The target is DM2 domain-containing protein from *Vitrella brassicaformis*.

Target sequence: MAAAAAAKKVGGLHKAMQLSPALASFMGRKQASRIDVNKAIWAHIKQNNLQKEKELRTILPDAQLKPLLSDREELNMFELPRELNKHFTKLPEADK

Starting binder sequence, 89 residues: SNLSDEEVIKLQKEFIAEFKAELEKLEKEESEEETILLAKQLAVSIKLFAANIPQAEPIEARFNAIMDAVYDALDAGDIDAAKEILRNN

Backbone model:
Amino acid sequence: MAAAAAAKKVGGLHKAMQLSPALASFMGRKQASRIDVNKAIWAHIKQNNLQKEKELRTILPDAQLKPLLSDREELNMFELPRELNKHFTKLPEADK
Amino acid sequence: SNLSDEEVIKLQKEFIAEFKAELEKLEKEESEEETILLAKQLAVSIKLFAANIPQAEPIEARFNAIMDAVYDALDAGDIDAAKEILRNN
Repeated sequence: MAAAAAAKKVGGLHKAMQLSPALASFMGRKQASRIDVNKAIWAHIKQNNLQKEKELRTILPDAQLKPLLSDREELNMFELPRELNKHFTKLPEADK
Repeated sequence: SNLSDEEVIKLQKEFIAEFKAELEKLEKEESEEETILLAKQLAVSIKLFAANIPQAEPIEARFNAIMDAVYDALDAGDIDAAKEILRNN
């Protein structure tokens, strides 16, 4: 019998989404949640040192990120959610 | 690379002000549902970013508490509460 546990509602960030071809290529899979993508993007930014020196809020997209970020040479991190949102589509509904 | 406590607090205040400005922009340009979704994602992004800044534990803990409160207000659908938290910090 499955236990009914109270789960903190996060509202859409954990829902699996269809990814655009560019984002799917970056993620290595065709589906992911917004939270998964957010974590992967930040891991990539940190691992590749893609923050502007002395202005860490400014992101300097590399060749892998540019297709996701409108080919911007730089952007403020606060613009990331809207730019990334362009790459998500709701999955077709199951029989509900 | 090593910011003083004062410089970290200043940076945190700049994040809070920028978040408030972005939330207001989202309100004007997106539906309420999208505003909440995108603002919640931004709050998570800010915490992921801040986790990599060398800083004293109490200073980080206070900032994280503010961001968690903003996130929880947004999760409850209360954009005005989220803005009030940002305005007061």

Every structure and every binding outcome described here is a computational estimate drawn from predicted interfaces; nothing has been measured.

## Variant 1: Q12H

The starting design is the first incumbent. Its Q12 lies on helix 1 and makes no lasting contact with the target. The change swaps one polar side chain for another, this time with an aromatic ring.

The variant ranks level with the incumbent, which stays in place. H12 finds no partner on the target either. A few contacts shift elsewhere, including the loss of a salt bridge between the binder's E30 and the target's R82, but with position 12 facing away, little effect is expected.

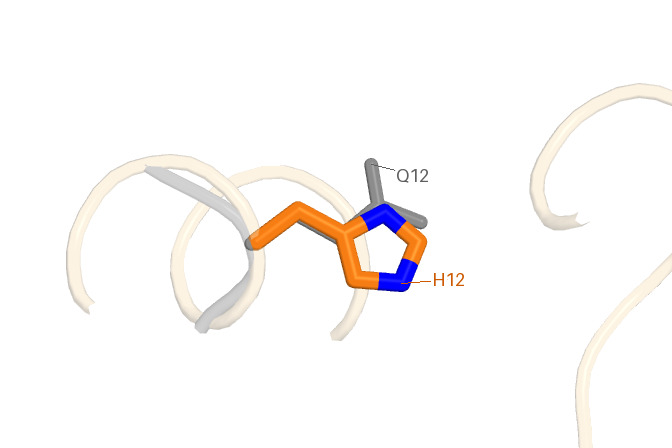
Close-up of the binder change Q12H, old side chain in gray and new one in orange, with no target residue near enough to be drawn. These views use one predicted model apiece and draw its polar contacts as dashes; only those that persist from model to model count as bonds in the text.

## Variant 2: K25R and L26H

Both residues sit on helix 1 near the target's R82. K25 brings a positive charge close to that arginine, while L26 only grazes it.

The pair ranks worse, and the incumbent stays. R25 still sets like charge against R82, and H26 now rests against the same residue. Meanwhile the binder's E29 loses its salt bridge to R82. Arginine for lysine relieves no repulsion, which may be part of the problem, but the two changes are not separated.

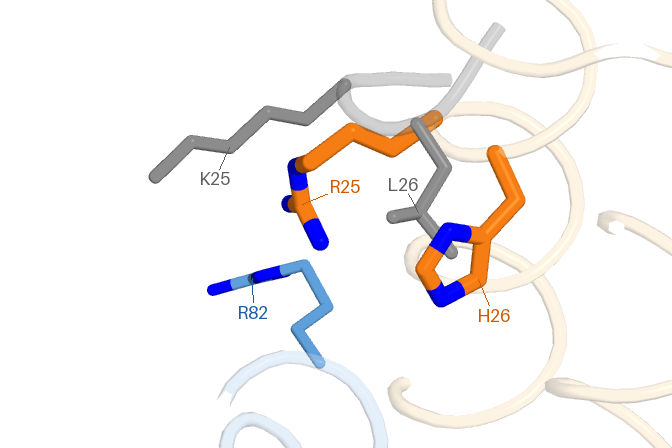
Close-up of the binder changes K25R and L26H beside the target's R82.

## Variant 3: F49Y and Y71M

F49, on helix 2, nestles among the target's W42, L56 and M77. Y71, on helix 3, lies against the target's L13. One change adds a hydroxyl to a ring; the other replaces a ring with a flexible chain.

Predicted affinity falls, and the incumbent is kept. Y49 holds all three of its neighbors, whereas M71 has only a slight touch on L13. The weaker contact at 71 could contribute, but so could the new hydroxyl at 49, and this variant cannot tell them apart.

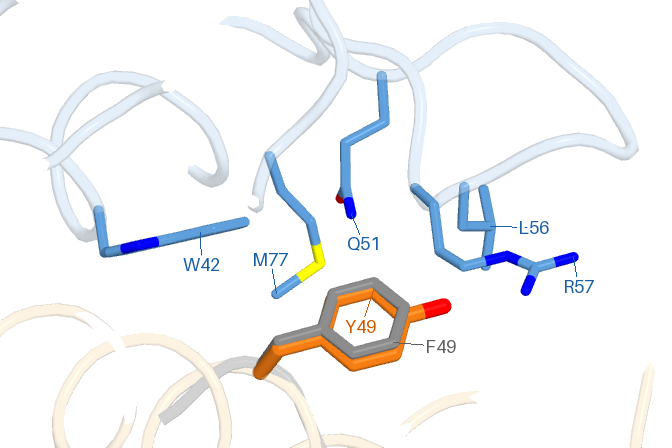
Close-up of the binder change F49Y among the target's W42, Q51, L56, R57 and M77.

## Variant 4: L37N and F49Y

The F49Y change returns with a different companion. L37, on helix 2, makes nonpolar contact with the target's G12 and R34.

This combination also ranks worse, so the incumbent remains. N37 makes only marginal contact with G12, L13 and R34, while Y49 again keeps the neighbors of F49. Asparagine is smaller and more polar than leucine, so it probably covers this surface less well, though its share of the loss is unknown.

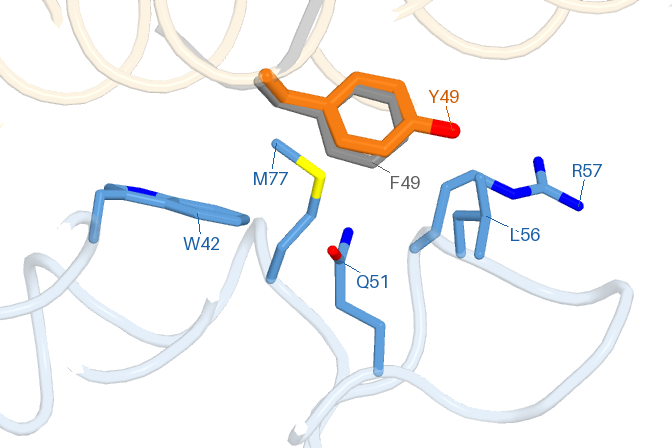
Close-up of the binder change F49Y, here made alongside L37N, with the target's W42, Q51, L56, R57 and M77.

## Variant 5: E22G and K40F

E22, on helix 1, lies at the margin of the target's F78 and R82. K40, on helix 2, comes lightly against G11 and L13. One change removes a side chain; the other puts a large aromatic ring where a charged chain was.

The result is far worse, and the incumbent stands. G22 reaches nothing, yet F40 gains real contact with the target's V10 and L13. At the same time the binder's Y71 loses L13 and E34 loses its hydrogen bond to N85. The bulky ring may displace more than it adds, but the blame cannot be divided.

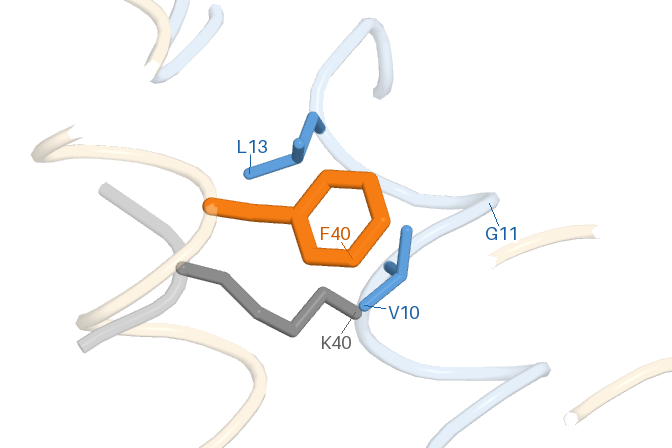
Close-up of the binder change K40F near the target's V10, G11 and L13.

## Variant 6: Q41E and S45Q

These positions are one turn apart on helix 2. Q41 rests on the target's P81; S45 hydrogen-bonds to N38 and touches W42.

The pair ranks better and becomes the new incumbent. E41 keeps P81 and adds a hydrogen bond to N38. Q45 also bonds to N38 and extends over L80 and P81, giving up W42. Richer polar contact with N38 is a plausible reason for the gain, shared for now between the two changes.

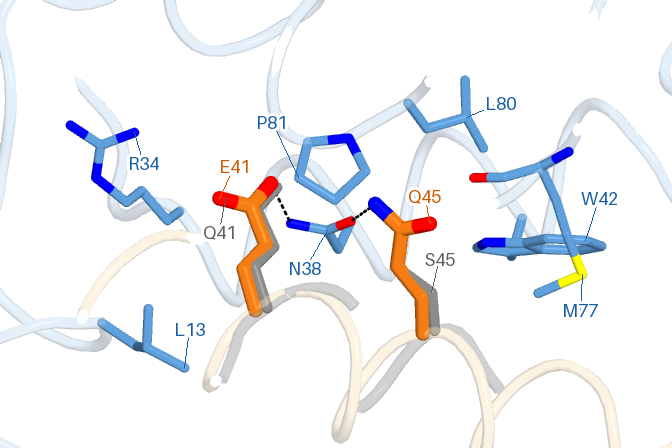
Close-up of the binder changes Q41E and S45Q with the target's L13, R34, N38, W42, M77, L80 and P81.

## Variant 7: E34Q and L42V

Both changes are mild and both are on helix 2. E34 hydrogen-bonds to the target's N85, and L42 lies against F78 and P81.

The pair is predicted to be tolerated: it ranks about equal, and the incumbent is retained. Q34 keeps the bond to N85, and V42 keeps both nonpolar neighbors. Each replacement preserves the character of the original, which probably explains the small effect.

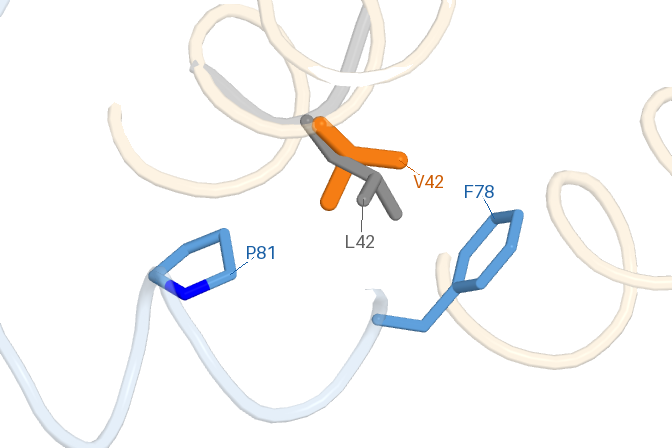
Close-up of the binder change L42V against the target's F78 and P81.

## Variant 8: L37R and Y71F

L37 now contacts the target's R34, and Y71 still covers L13. The first change introduces a positive charge; the second only strips a hydroxyl from the ring.

Predicted affinity drops, leaving the incumbent unchanged. R37 stays against R34, but with like charges close together, while F71 keeps its contact with L13. Repulsion at position 37 is a reasonable suspect, although Y71F has not been tested alone.

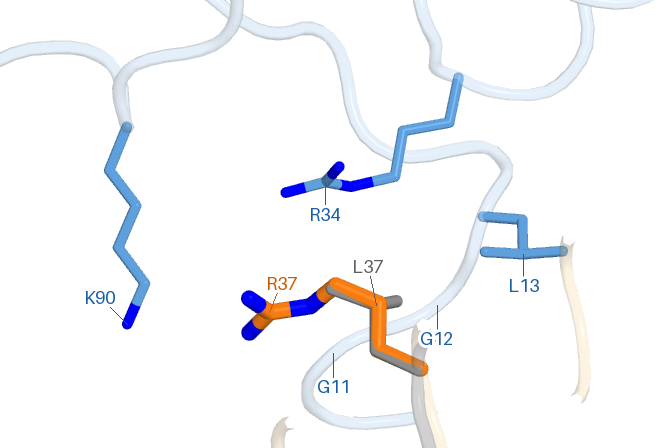
Close-up of the binder change L37R near the target's G11, G12, L13, R34 and K90.

## Variant 9: F49Y

Here the tyrosine change is made by itself. F49 still sits among the target's W42, L56 and M77.

The variant ranks worse, and the incumbent holds. Y49 touches the same three residues, so the listed contacts at this position do not explain the drop. The likely cost is a polar hydroxyl placed in mostly nonpolar surroundings. Because the change is isolated, it also casts light on variants 3 and 4: F49Y is enough to lower the predicted ranking without a partner.

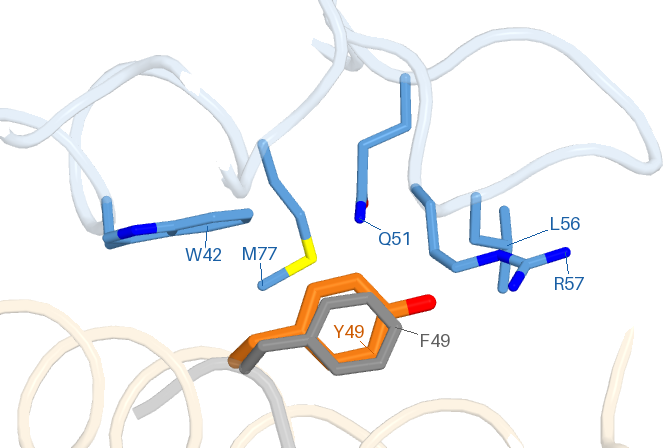
Close-up of the single binder change F49Y with the target's W42, Q51, L56, R57 and M77.

## Variant 10: Q45S

This change restores the starting residue at 45 while E41 stays. Q45 hydrogen-bonds to the target's N38 and lies along N38, L80 and P81.

The variant ranks better and is the new incumbent. S45 makes fewer contacts, with a hydrogen bond to W42, so contact count cannot account for the gain. A shorter, less flexible side chain may simply suit the space better. The design now differs from the start only by Q41E, so that change is predicted to be advantageous on its own.

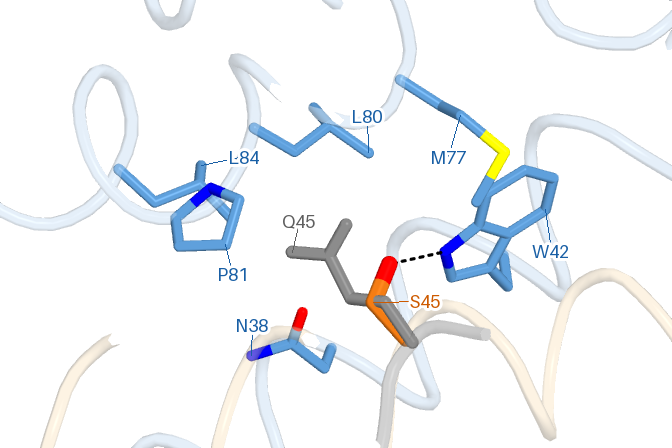
Close-up of the binder change Q45S with the target's N38, W42, M77, L80, P81 and L84.

## Variant 11: L38E and V44I

L38, on helix 2, covers the target's P81 and N85. V44, farther along the helix, meets I35. One change puts a charge in place of a nonpolar chain; the other adds a single carbon.

The pair is predicted to be badly damaging, and the incumbent stays. E38 retains only faint contact with P81 and N85, while I44 keeps I35 and adds L13. The likelier culprit is therefore the charged residue facing P81, but the pairing leaves some doubt.

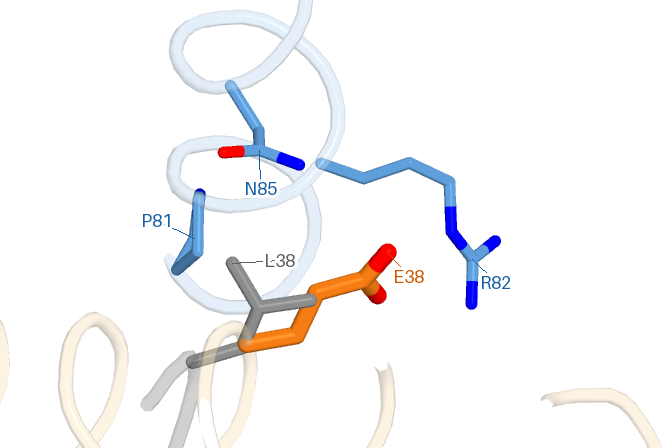
Close-up of the binder change L38E near the target's P81, R82 and N85.

## Variant 12: I46G and E60R

I46, on helix 2, presses against the target's F78. E60, on helix 3, touches nothing on the target. The first change removes a whole side chain, and the second reverses a charge.

The variant ranks better and takes over as incumbent. G46 makes no contact, but the binder's F19 and E22 now meet F78 from helix 1. Removing the bulk at 46 may make room for that arrangement. R60 remains away from the target, so its contribution, if any, is unexplained, and the gain belongs to the pair.

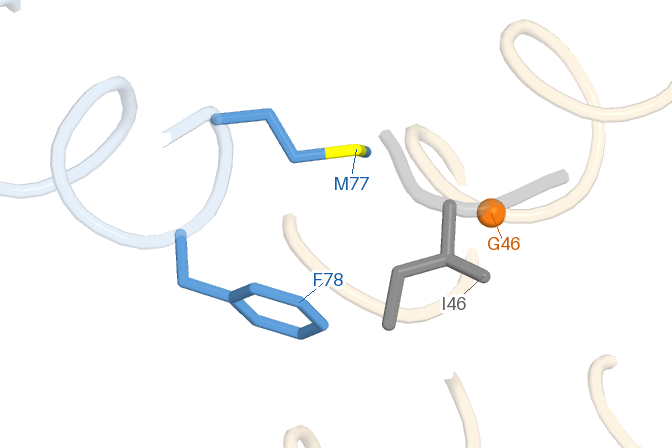
Close-up of the binder change I46G near the target's M77 and F78.

## Variant 13: F15M

F15, on helix 1, contacts the target's R57, M77 and F78. Methionine is also nonpolar, but it has no ring.

Predicted affinity falls, and the incumbent is kept. M15 reaches the same three residues, so the loss is not one of partners at this position. An aromatic face probably suits F78 and R57 better than a thin, flexible chain. The binder's E29 and E30 also lose their salt bridges to R82.

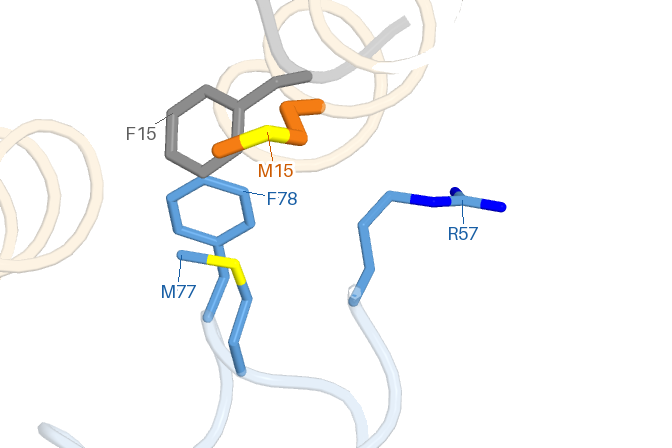
Close-up of the binder change F15M with the target's R57, M77 and F78.

## Variant 14: E34L

E34 again hydrogen-bonds to the target's N85. Leucine cannot make that bond with its side chain.

The outcome is essentially level, and the incumbent remains. L34 just brushes N85. The lost hydrogen bond seems to be worth little here, in keeping with the tolerance seen when E34Q was paired with L42V.

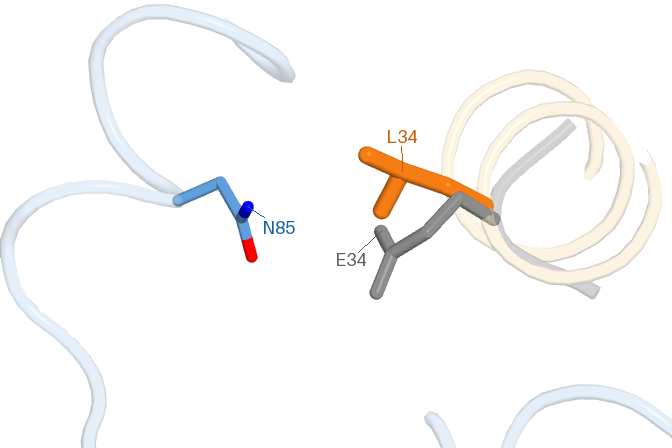
Close-up of the binder change E34L beside the target's N85.

## Variant 15: F19I and E41D

F19 covers the target's F78. E41 touches P81, and its backbone hydrogen-bonds to N38. One change removes an aromatic ring; the other shortens an acid by one carbon.

The pair ranks far worse, so the incumbent stays. I19 loses the target altogether, whereas D41 keeps P81 and the backbone bond, and adds L13 and a second hydrogen bond to N38. Losing the ring beside F78 is the more plausible cause, though neither change is isolated.

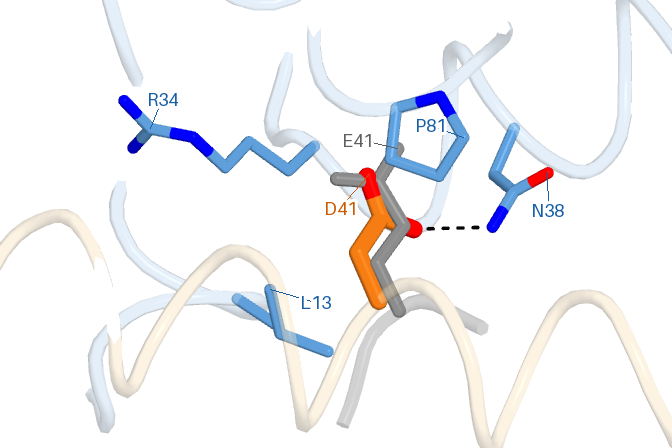
Close-up of the binder change E41D with the target's L13, R34, N38 and P81.

## Variant 16: K25L

K25 still holds its positive charge near the target's R82. Leucine takes that charge away.

The variant ranks about the same, and the incumbent is not replaced. L25 scarcely meets R82, although the neighboring L26 now does. Removing the like charge brings no visible benefit, which suggests that the repulsion at this spot is weak.

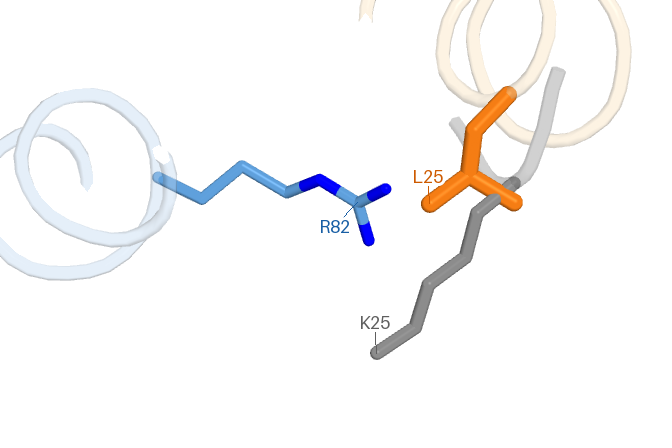
Close-up of the binder change K25L beside the target's R82.

## The best design

The overall best is variant 12, which carries Q41E, I46G and E60R and is predicted to rank far better than the start.

Final binder sequence: SNLSDEEVIKLQKEFIAEFKAELEKLEKEESEEETILLAKELAVSGKLFAANIPQAEPIRARFNAIMDAVYDALDAGDIDAAKEILRNN

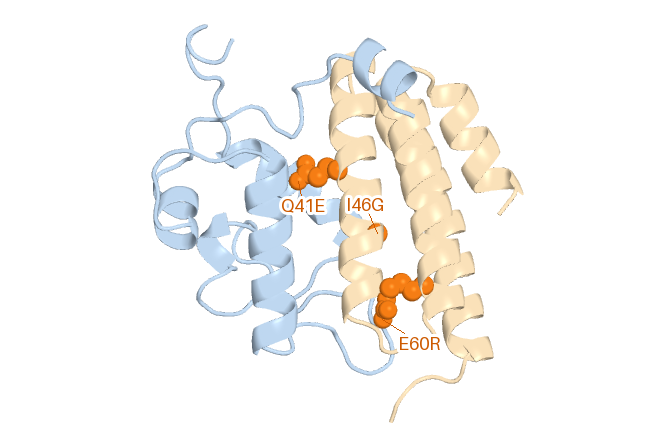
The whole final complex, target in pale blue and binder in pale orange, with the side chains that differ from the start shown as orange spheres.

## What this target wants from a binder

The predictions favor aromatic, nonpolar side chains at the center of the interface. Position 49 wants phenylalanine among the target's W42, L56 and M77; tyrosine ranks worse alone and in both pairs. Position 15 favors phenylalanine over methionine against R57, M77 and F78. Phenylalanine at 19 also appears valuable beside F78, though its replacement was tested only with E41D.

Helix 2 needs a nonpolar edge. Leucine at 38 suits P81, and glutamate there is the probable fault in a poor pair. Leucine at 37 looks preferable to asparagine or arginine, but both were tested in company. Position 42 appears to accept valine.

Near N38, glutamate at 41 is favored over glutamine, and serine at 45 over glutamine once E41 is present. Glycine at 46 belongs to a winning pair, so its own value is unproven.

The binder's acids at 14, 18, 29 and 30 face the target's R57 and R82. Their opposite charges make them sensible to keep, although none was tested directly. Positions 12, 25 and 34 tolerate some substitution and offer little leverage.

What to avoid, on these predictions, is a hydroxyl at 49, a charge in the nonpolar edge, added positive charge near R34, and the assumption that more contacts must mean stronger binding.